Substitutions in a minibinder against a Hahella immunity protein

The target was the Immunity MXAN-0049 protein domain-containing protein from Hahella, possibly a single domain of it.

Target sequence: MKYFLFNTLGDTSNDDYCFTSDTPEGGIDSWGLIAGYRIADEYPNGIEKTILRLEEEYPGLVLASYIGNADRMLAFRKDVAKVIVDTNQSETEVIPFTLLDHKGKIRSEDYVFINPVGAIDCVNWKESVCTRDNEGNIETYEKLVFSKEKLEQRPHLFRIKFDTSLYLFSEALANTLLSKGYTNLIFKDIEVA

Starting binder, 63 residues: MSEKEIEMVVRFIVKEVLKKLKRSGSKSLEEVFNEVFYRVARNFNPKDKRIIKERVIDALKQQ

The predicted pose of the binder on its target:
Amino acid sequence: MKYFLFNTLGDTSNDDYCFTSDTPEGGIDSWGLIAGYRIADEYPNGIEKTILRLEEEYPGLVLASYIGNADRMLAFRKDVAKVIVDTNQSETEVIPFTLLDHKGKIRSEDYVFINPVGAIDCVNWKESVCTRDNEGNIETYEKLVFSKEKLEQRPHLFRIKFDTSLYLFSEALANTLLSKGYTNLIFKDIEVA
Amino acid sequence: MSEKEIEMVVRFIVKEVLKKLKRSGSKSLEEVFNEVFYRVARNFNPKDKRIIKERVIDALKQQ
């Protein structure tokens, strides 16, 4: 099955789309959203209200299917998130948040974060050019190559072990989302060996 | 990376560093910058990472 790396910044060639340069506040922060932990275990009594503020300096006027961000979060409109969760037959959590405009007024309640739980070991270390920390996490890379063998029989959406802020989407899921006319979704080719 | 992508990342890092400095009276600017920069920029290619780092440092000096 072919996979793509999701660009969490979104479609930056389109200046009409709203973006955020902020991190979530309140109930959960970006660290809690990108680590791959099961959030239900970390918040057994639920998550308090979480907000996310849209960018002030480069505002687009269009709320797209995905909200581009530098925090590596998967912030999708609820209908898009439902398609992703229903397609991805591995554990994926949905965390609601309130989207605010740059002045702090509610812009939308129709977005959620999604959290694909866990991470999958899929890097081809022999072919990759990177440095790793003492725990094996990727510190930097010039070239990230994925293993063909390690990508066999994997979910439609998952986090990469050793950098859980990176997401692979199957070609089937990516095509489904694009065929529905969803916007601001950029899927980048990966190198597989 | 496109210039627009670089701008988005630089702006995020600057804002996040400044927020964390206000919340933490005990961490230095260097400590906060390294934490945020590592988290956000570690997987960019070396050329883009250098550009982002230089622009963030320049922006923080004007604070």
């Amino acid at each position: 099955m072919k996979y793509f790396l999701f660009n969490t910044l979104g479609d930056t060639s389109n200046d009409d789309y709203c973006f955020t340069s902020d991190t979530p506040e309140g109930g959960i922060d970006s660290w809690g959203l990108i680590a791959g932990y099961r959030i239900a275990d970390e918040y057994p009594n639920g998550i308090e209200k979480t907000i996310l503020r849209l960018e002030e300096e480069y505002p687009g006027l269009v709320l797209a299917s995905y909200i581009g961000n530098a925090d590596r979060m998967l912030a999708f409109r609820k209908d898009v998130a439902k398609v992703i969760v229903d397609t991805n037959q591995s554990e994926t959590e949905v965390i609601p948040f309130t989207l605010l405009d740059h002045k702090g007024k509610i812009r939308s309640e129709d977005y959620v974060f999604i959290n694909p739980v866990g991470a999958i070991d899929c890097v081809n270390w022999k072919e990759s050019v990177c440095t790793r920390d003492n725990e094996g996490n990727i510190e930097t890379y010039e070239k990230l190559v994925f293993s063909k063998e390690k990508l066999e029989q994997r979910p439609h959406l998952f986090r990469i072990k050793f950098d859980t802020s990176l997401y692979l989407f199957s070609e089937a899921l990516a095509n489904t989302l694009l065929s529905k006319g969803y916007t601001n979704l950029i899927f980048k080719d990966i190198e597989v060996a | 990376m496109s210039e627009k992508e670089i701008e988005m990342v630089v702006r995020f890092i600057v804002k996040e560093v400044l927020k964390k400095l206000k919340r933490s009276g005990s961490k230095s600017l260097e400590e906060v910058f390294n934490e945020v920069f590592y988290r956000v920029a570690r997987n960019f290619n070396p050329k883009d990472k250098r550009i982002i780092k230089e622009r963030v440092i320049d922006a923080l000096k004007q604070q």

All structures and effects described here are model predictions, and none has been tested at the bench.

The first mutant carried R39H, in the binder's second helix. R39 had hydrogen-bonded to target S30, rested on W31 and formed a salt bridge with D71. Introduced into the starting design, R39H produced no net change in predicted binding. Histidine packed against target W31 and I34 and hydrogen-bonded to W31, which may have offset the lost polar contacts. The starting design remained the template, the best design so far.

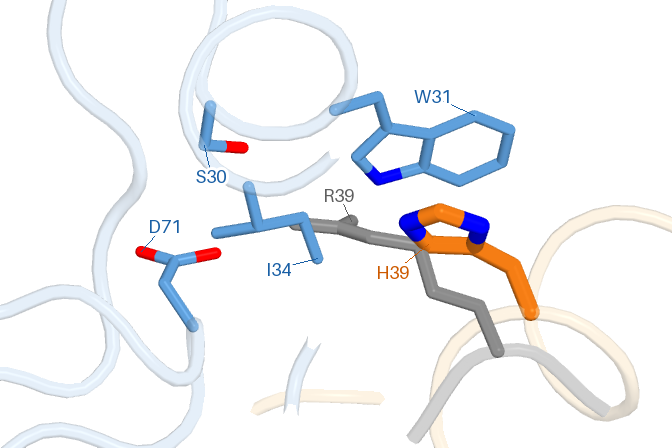
R39H beside target S30, W31, I34 and D71, with the old side chain gray, the new one orange and target residues blue. These views use one predicted model apiece and draw its polar contacts as dashes; the description keeps to bonds found in a majority of the models.

K4T replaced a lysine in the first helix that lay against target T12 and paired with D15. Following this substitution, the binder was predicted to bind more weakly. Threonine still touched T12 but could not supply the salt bridge, and binder R11 and K19 lost their pairings with target E55 and E25. Position 4 probably needed its charge, so the lysine stayed.

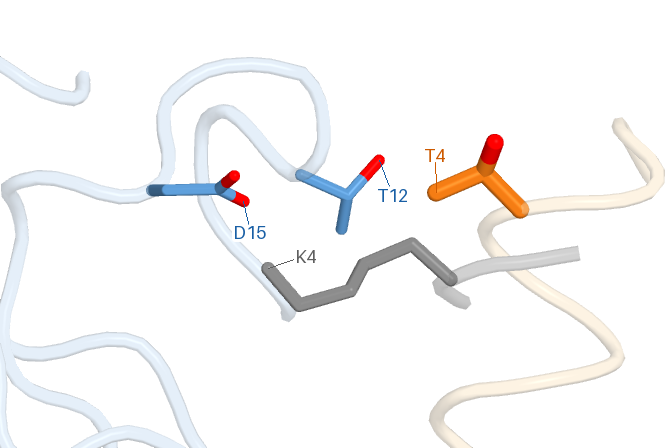
K4T with target T12 and D15.

N45P changed a loop residue that only grazed target Y141. With the proline present, the modelled hold on the target was about the same. P45 made no lasting contact, suggesting that this side chain mattered little to the interface. The template was unchanged.

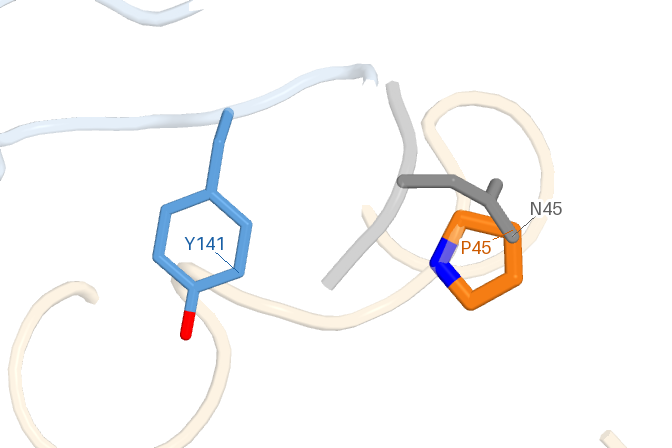
N45P with target Y141.

F12I altered the middle of the first helix, where the phenylalanine sat against target S21, D22, A70 and D71. In the template, it produced a loss in predicted binding and was not kept. Isoleucine touched target F19, S21 and A70, but the pose shifted, bringing binder E16 near the like charges of target D22 and E55. A side chain branched close to the backbone may have fitted this site poorly.

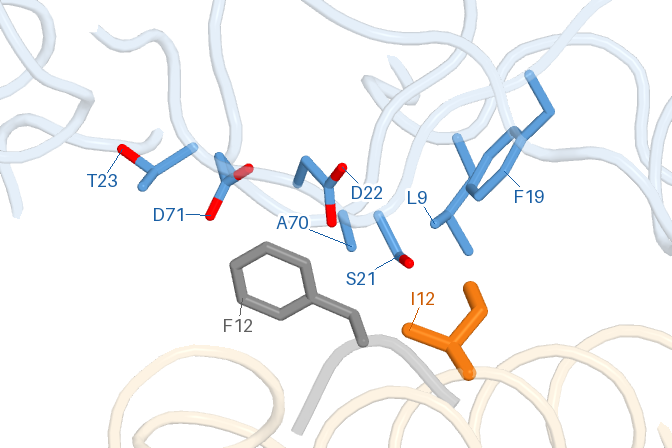
F12I with target F19, S21, D22, A70 and D71.

K4E and K15R came together in the first helix. K4 had contacted target T12 and D15, while K15 had leaned on and hydrogen-bonded to target S21. The double mutant was predicted to bind far more weakly and was dropped. It had no reliable placement on the target. Repulsion between the new glutamate and target D15 was plausible, but the two effects could not be separated.

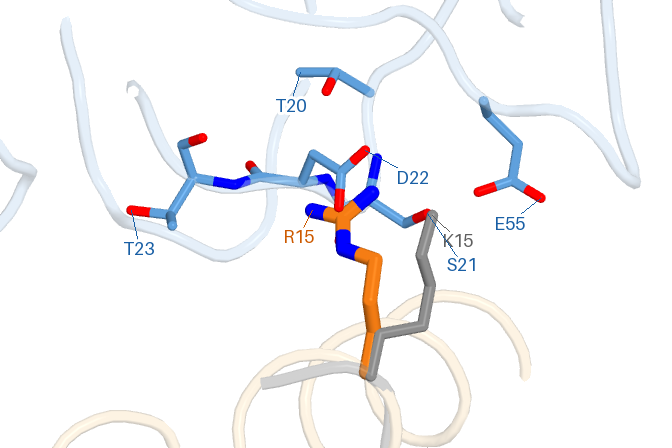
K15R near target S21, D22 and E55, with the mutant overlaid on the template's pose.

E16I replaced a first-helix glutamate that just brushed target T23. With this substitution, the computed grip stayed much as it was. Isoleucine packed against target D22, apparently to little benefit, and the template kept E16.

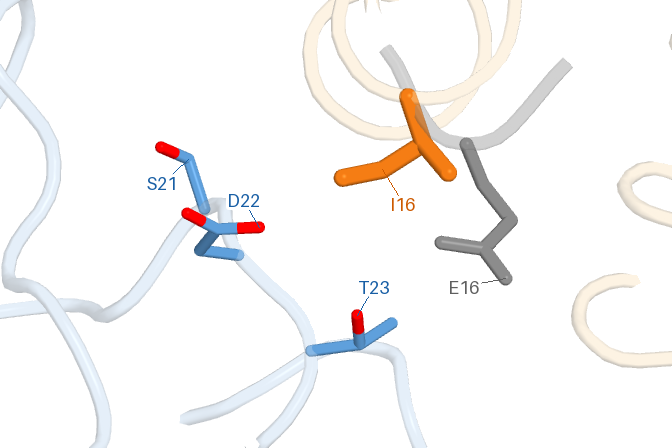
E16I with target S21, D22 and T23.

The next mutant combined E5R and V9E in the first helix. E5 had hydrogen-bonded to target N7 and lain against L9 and T12, and V9 had also touched target L9. Together they produced a large loss in predicted binding, and neither was retained. No dependable pose emerged. Breaking the bond to N7 or placing a charge beside the nonpolar L9 could each have contributed.

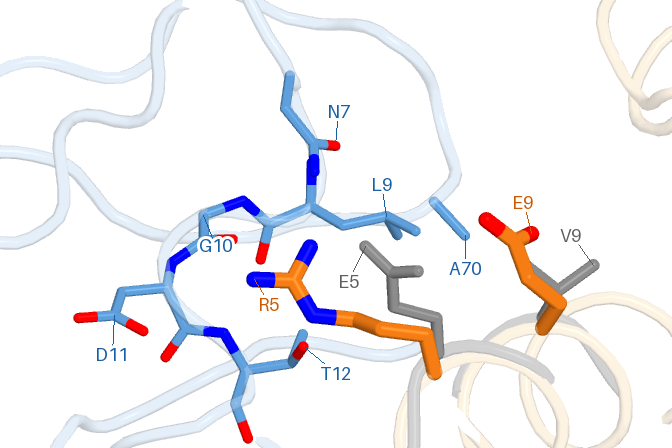
E5R and V9E near target N7, L9 and T12, with the mutant overlaid on the template's pose.

R42M fell in the loop after the second helix. R42 had packed on target E139 and formed a salt bridge with D163, while lying near the positive R72. Following R42M, predicted binding was weaker, so the arginine stayed. Methionine only skimmed target I138 and E139. The pairing with D163 was probably worth more than any relief from repulsion by R72.

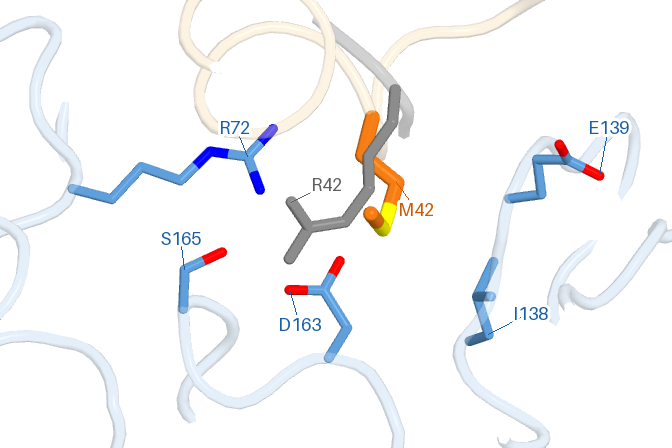
R42M with target R72, I138, E139 and D163.

F12I was then paired with R39E. F12 had covered target S21, D22, A70 and D71, and R39 had engaged S30, W31 and D71. With both present, the modelled hold loosened, and the pair was discarded. The pose was too uncertain to give contacts. Glutamate might have been repelled by target D71, but F12I had already lost ground alone, leaving the role of R39E unresolved.

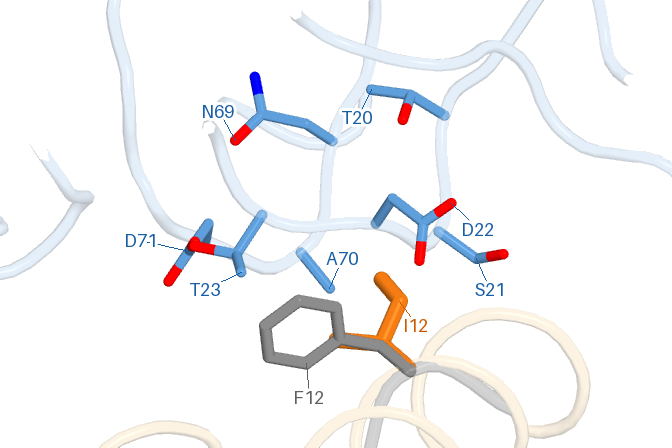
F12I near target S21, D22, A70 and D71, with the double mutant overlaid on the template's pose.

F12L put leucine in place of the same ring, against target S21, D22, A70 and D71. Introduced into the template, it produced a gain in predicted binding. Leucine kept the contacts with S21, A70 and D71. Binder K4 gained packing on target F19 and Y58, and binder M8 a backbone hydrogen bond to S21, although R39 lost its salt bridge. Smaller than phenylalanine and branched farther out than isoleucine, leucine may have let the helix seat better. This mutant became the template.

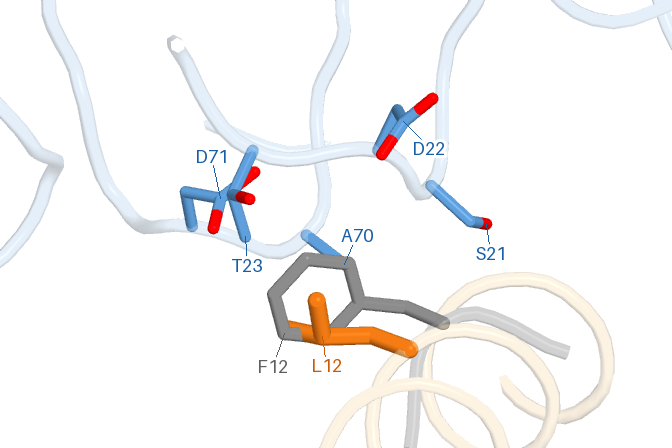
F12L with target S21, D22, A70 and D71.

N43S shortened a loop residue that, in the new template, hydrogen-bonded to target R72 and D163 and rested on Y141. Following this substitution, the binder was expected to bind more strongly. Serine kept the D163 and Y141 contacts. Main-chain hydrogen bonds formed between S43 and target E139 and between binder F44 and target Y141, while one between binder R42 and target T140 was lost. The smaller residue probably let the loop align better with this target strand. N43S was carried forward.

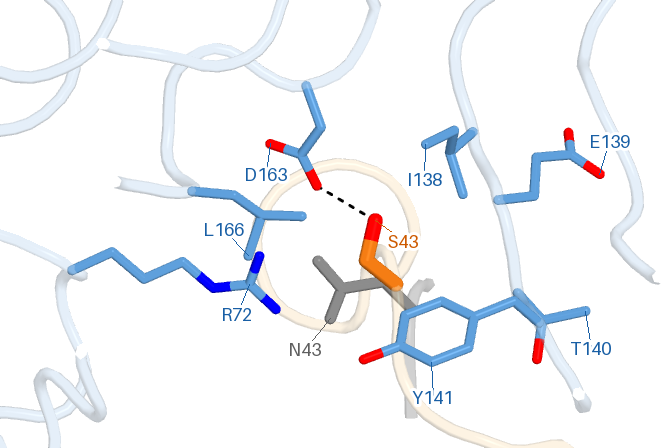
N43S with target R72, E139, Y141 and D163.

V9L and R11M were combined in the first helix. V9 now had only glancing contact with target L9 and A70, while R11 formed salt bridges with target E55 and E57. With the pair present, the predicted hold loosened sharply, and the template stood. The new leucine hardly reached A70, and methionine packed on E55 and Y58 with no charge to offer. Binder M8 also lost its bond to target S21. The missing salt bridges were the likelier cause, though neither substitution was tried alone.

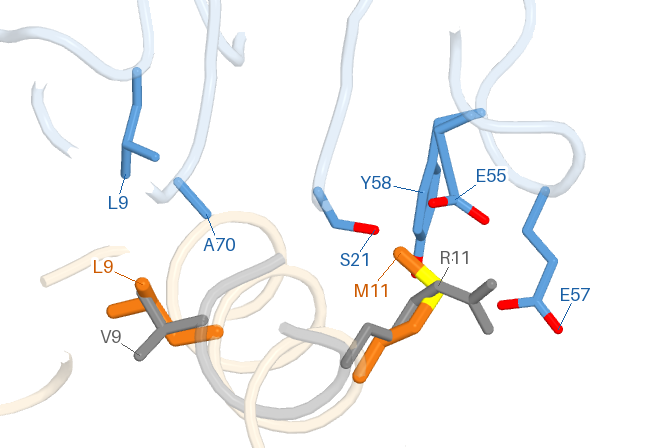
R11M and V9L with target L9, E55, E57, Y58 and A70.

S2R and V40N changed separate parts of the binder. S2, near the N terminus, had hydrogen-bonded to target T12, and V40, in the second helix, had made a backbone hydrogen bond to target R72. Together they produced a large drop in predicted binding and were set aside. The mutant could not be placed with confidence. Asparagine might have disturbed the binder's own packing, but the contacts did not explain the result.

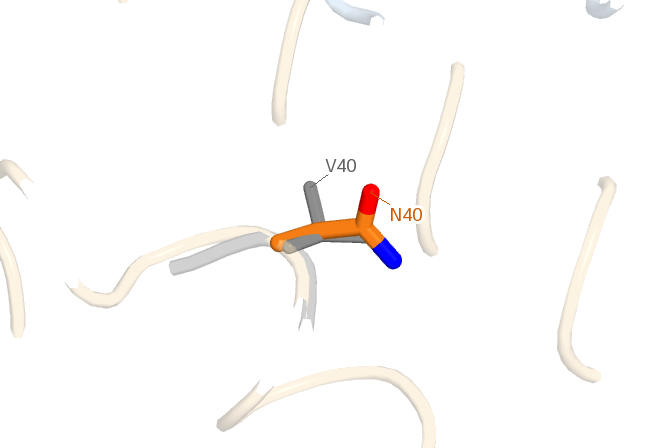
V40N overlaid on the template's pose, with no target residue near enough to be drawn.

Y38S in the second helix came with F44M in the following loop. Y38 had hydrogen-bonded to target D133, and F44 had bonded through its backbone to target T140 and Y141. Following these substitutions, the binder was predicted to bind more strongly. S38 made no persistent contact, and M44 kept the main-chain bond to Y141. Binder S43 gained packing on target I138, and binder P46 and K49 on T140. Removing the bulky rings may have let this region settle against the strand, though neither substitution could be credited alone. Both entered the template.

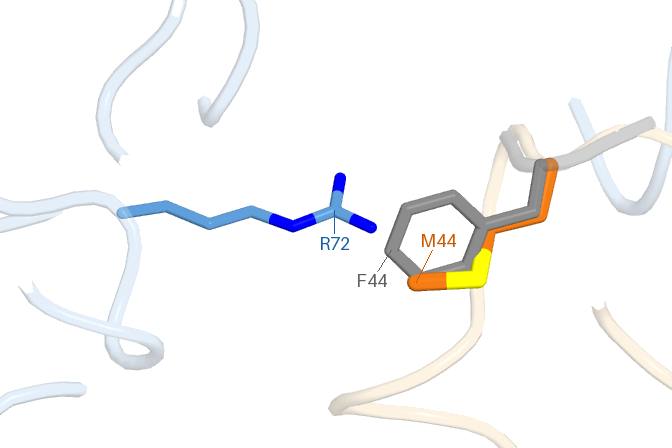
F44M with target R72.

K4D replaced the lysine that now packed on target T12, F19 and Y58 and paired with D15. With aspartate present, the modelled hold slackened, so K4 was kept. D4 made only faint contact with T12, and binder M8 lost its packing on target Y58. As with threonine, the likely problem was the absence of a long, positive side chain.

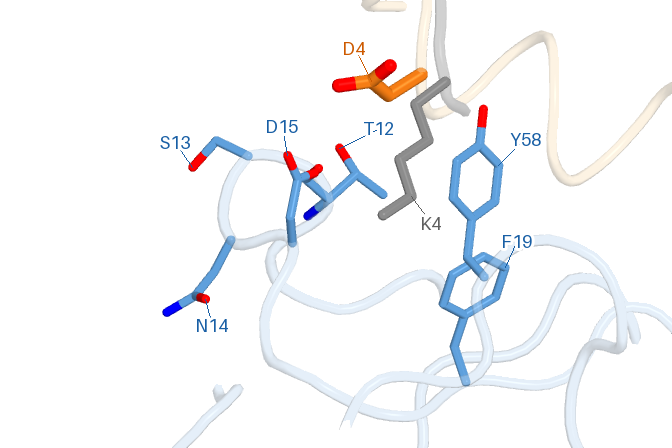
K4D with target T12, D15, F19 and Y58.

S2N changed the serine near the N terminus, which by now scarcely met target T12. In the template, it produced no appreciable change in predicted binding and was not adopted. Asparagine hydrogen-bonded to T12, but a bond at this presumably flexible end seemed to be worth little.

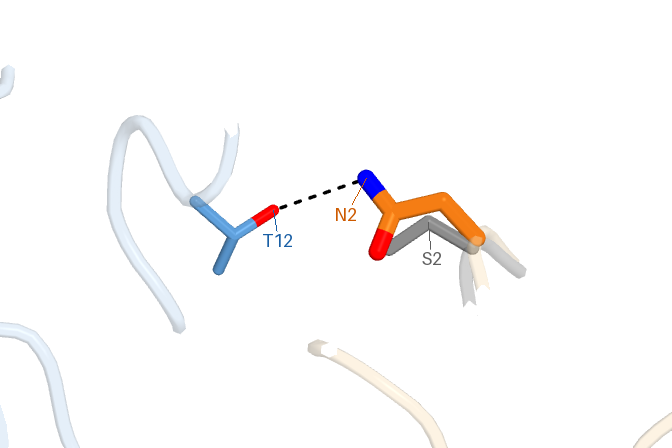
S2N with target T12.

S2A removed the hydroxyl from the same serine, at the fringe of target T12. Following S2A, the binder was predicted to bind about as strongly as before. Alanine touched T12 just as lightly, again suggesting that little depended on a hydrogen bond here. The template kept S2.

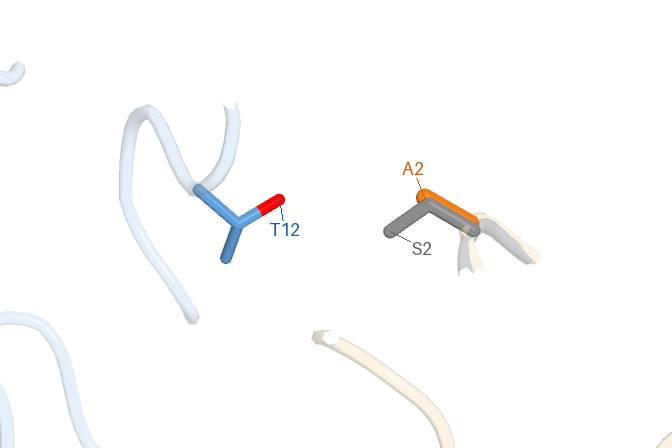
S2A with target T12.

The best design overall carried F12L, Y38S, N43S and F44M. It was predicted to bind far better than the starting design, with a confidently modelled interface.

Final sequence: MSEKEIEMVVRLIVKEVLKKLKRSGSKSLEEVFNEVFSRVARSMNPKDKRIIKERVIDALKQQ

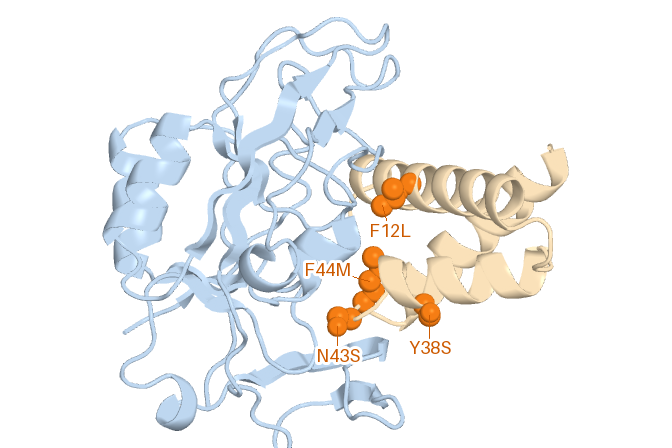
The final complex, with the target pale blue, the binder pale orange and the side chains that differ from the start as orange spheres.

Along the binder's first helix, the predictions favored long, positive side chains facing the target's acids. K4 paired with target D15 and packed on F19 and Y58, and R11 paired with target E55 and E57. Binder K15 and K19 added salt bridges to target E55 and E25, although their individual worth was not isolated. Binder E5 bonded to target N7, and M8 gave nonpolar packing on target L9, F19 and Y58. At position 12, against target S21, A70 and D71, leucine was preferred to phenylalanine, and both to isoleucine.

In the loop after the second helix, the predictions favored arginine at 42 for target D163, a small polar serine at 43, and a backbone able to pair with target E139 and Y141. Serine at 38 and methionine at 44 were supported only as a pair. Binder positions 16, 39 and 45 tolerated isoleucine, histidine and proline respectively, and position 2 tolerated asparagine or alanine, all without clear predicted gain.

The predictions argued against short or acidic residues at 4, isoleucine at 12 and loss of the charge at 42. They also disfavored the combinations that put charge at 9, removed it from 11 or replaced V40, though each of those carried a second substitution that could have been responsible.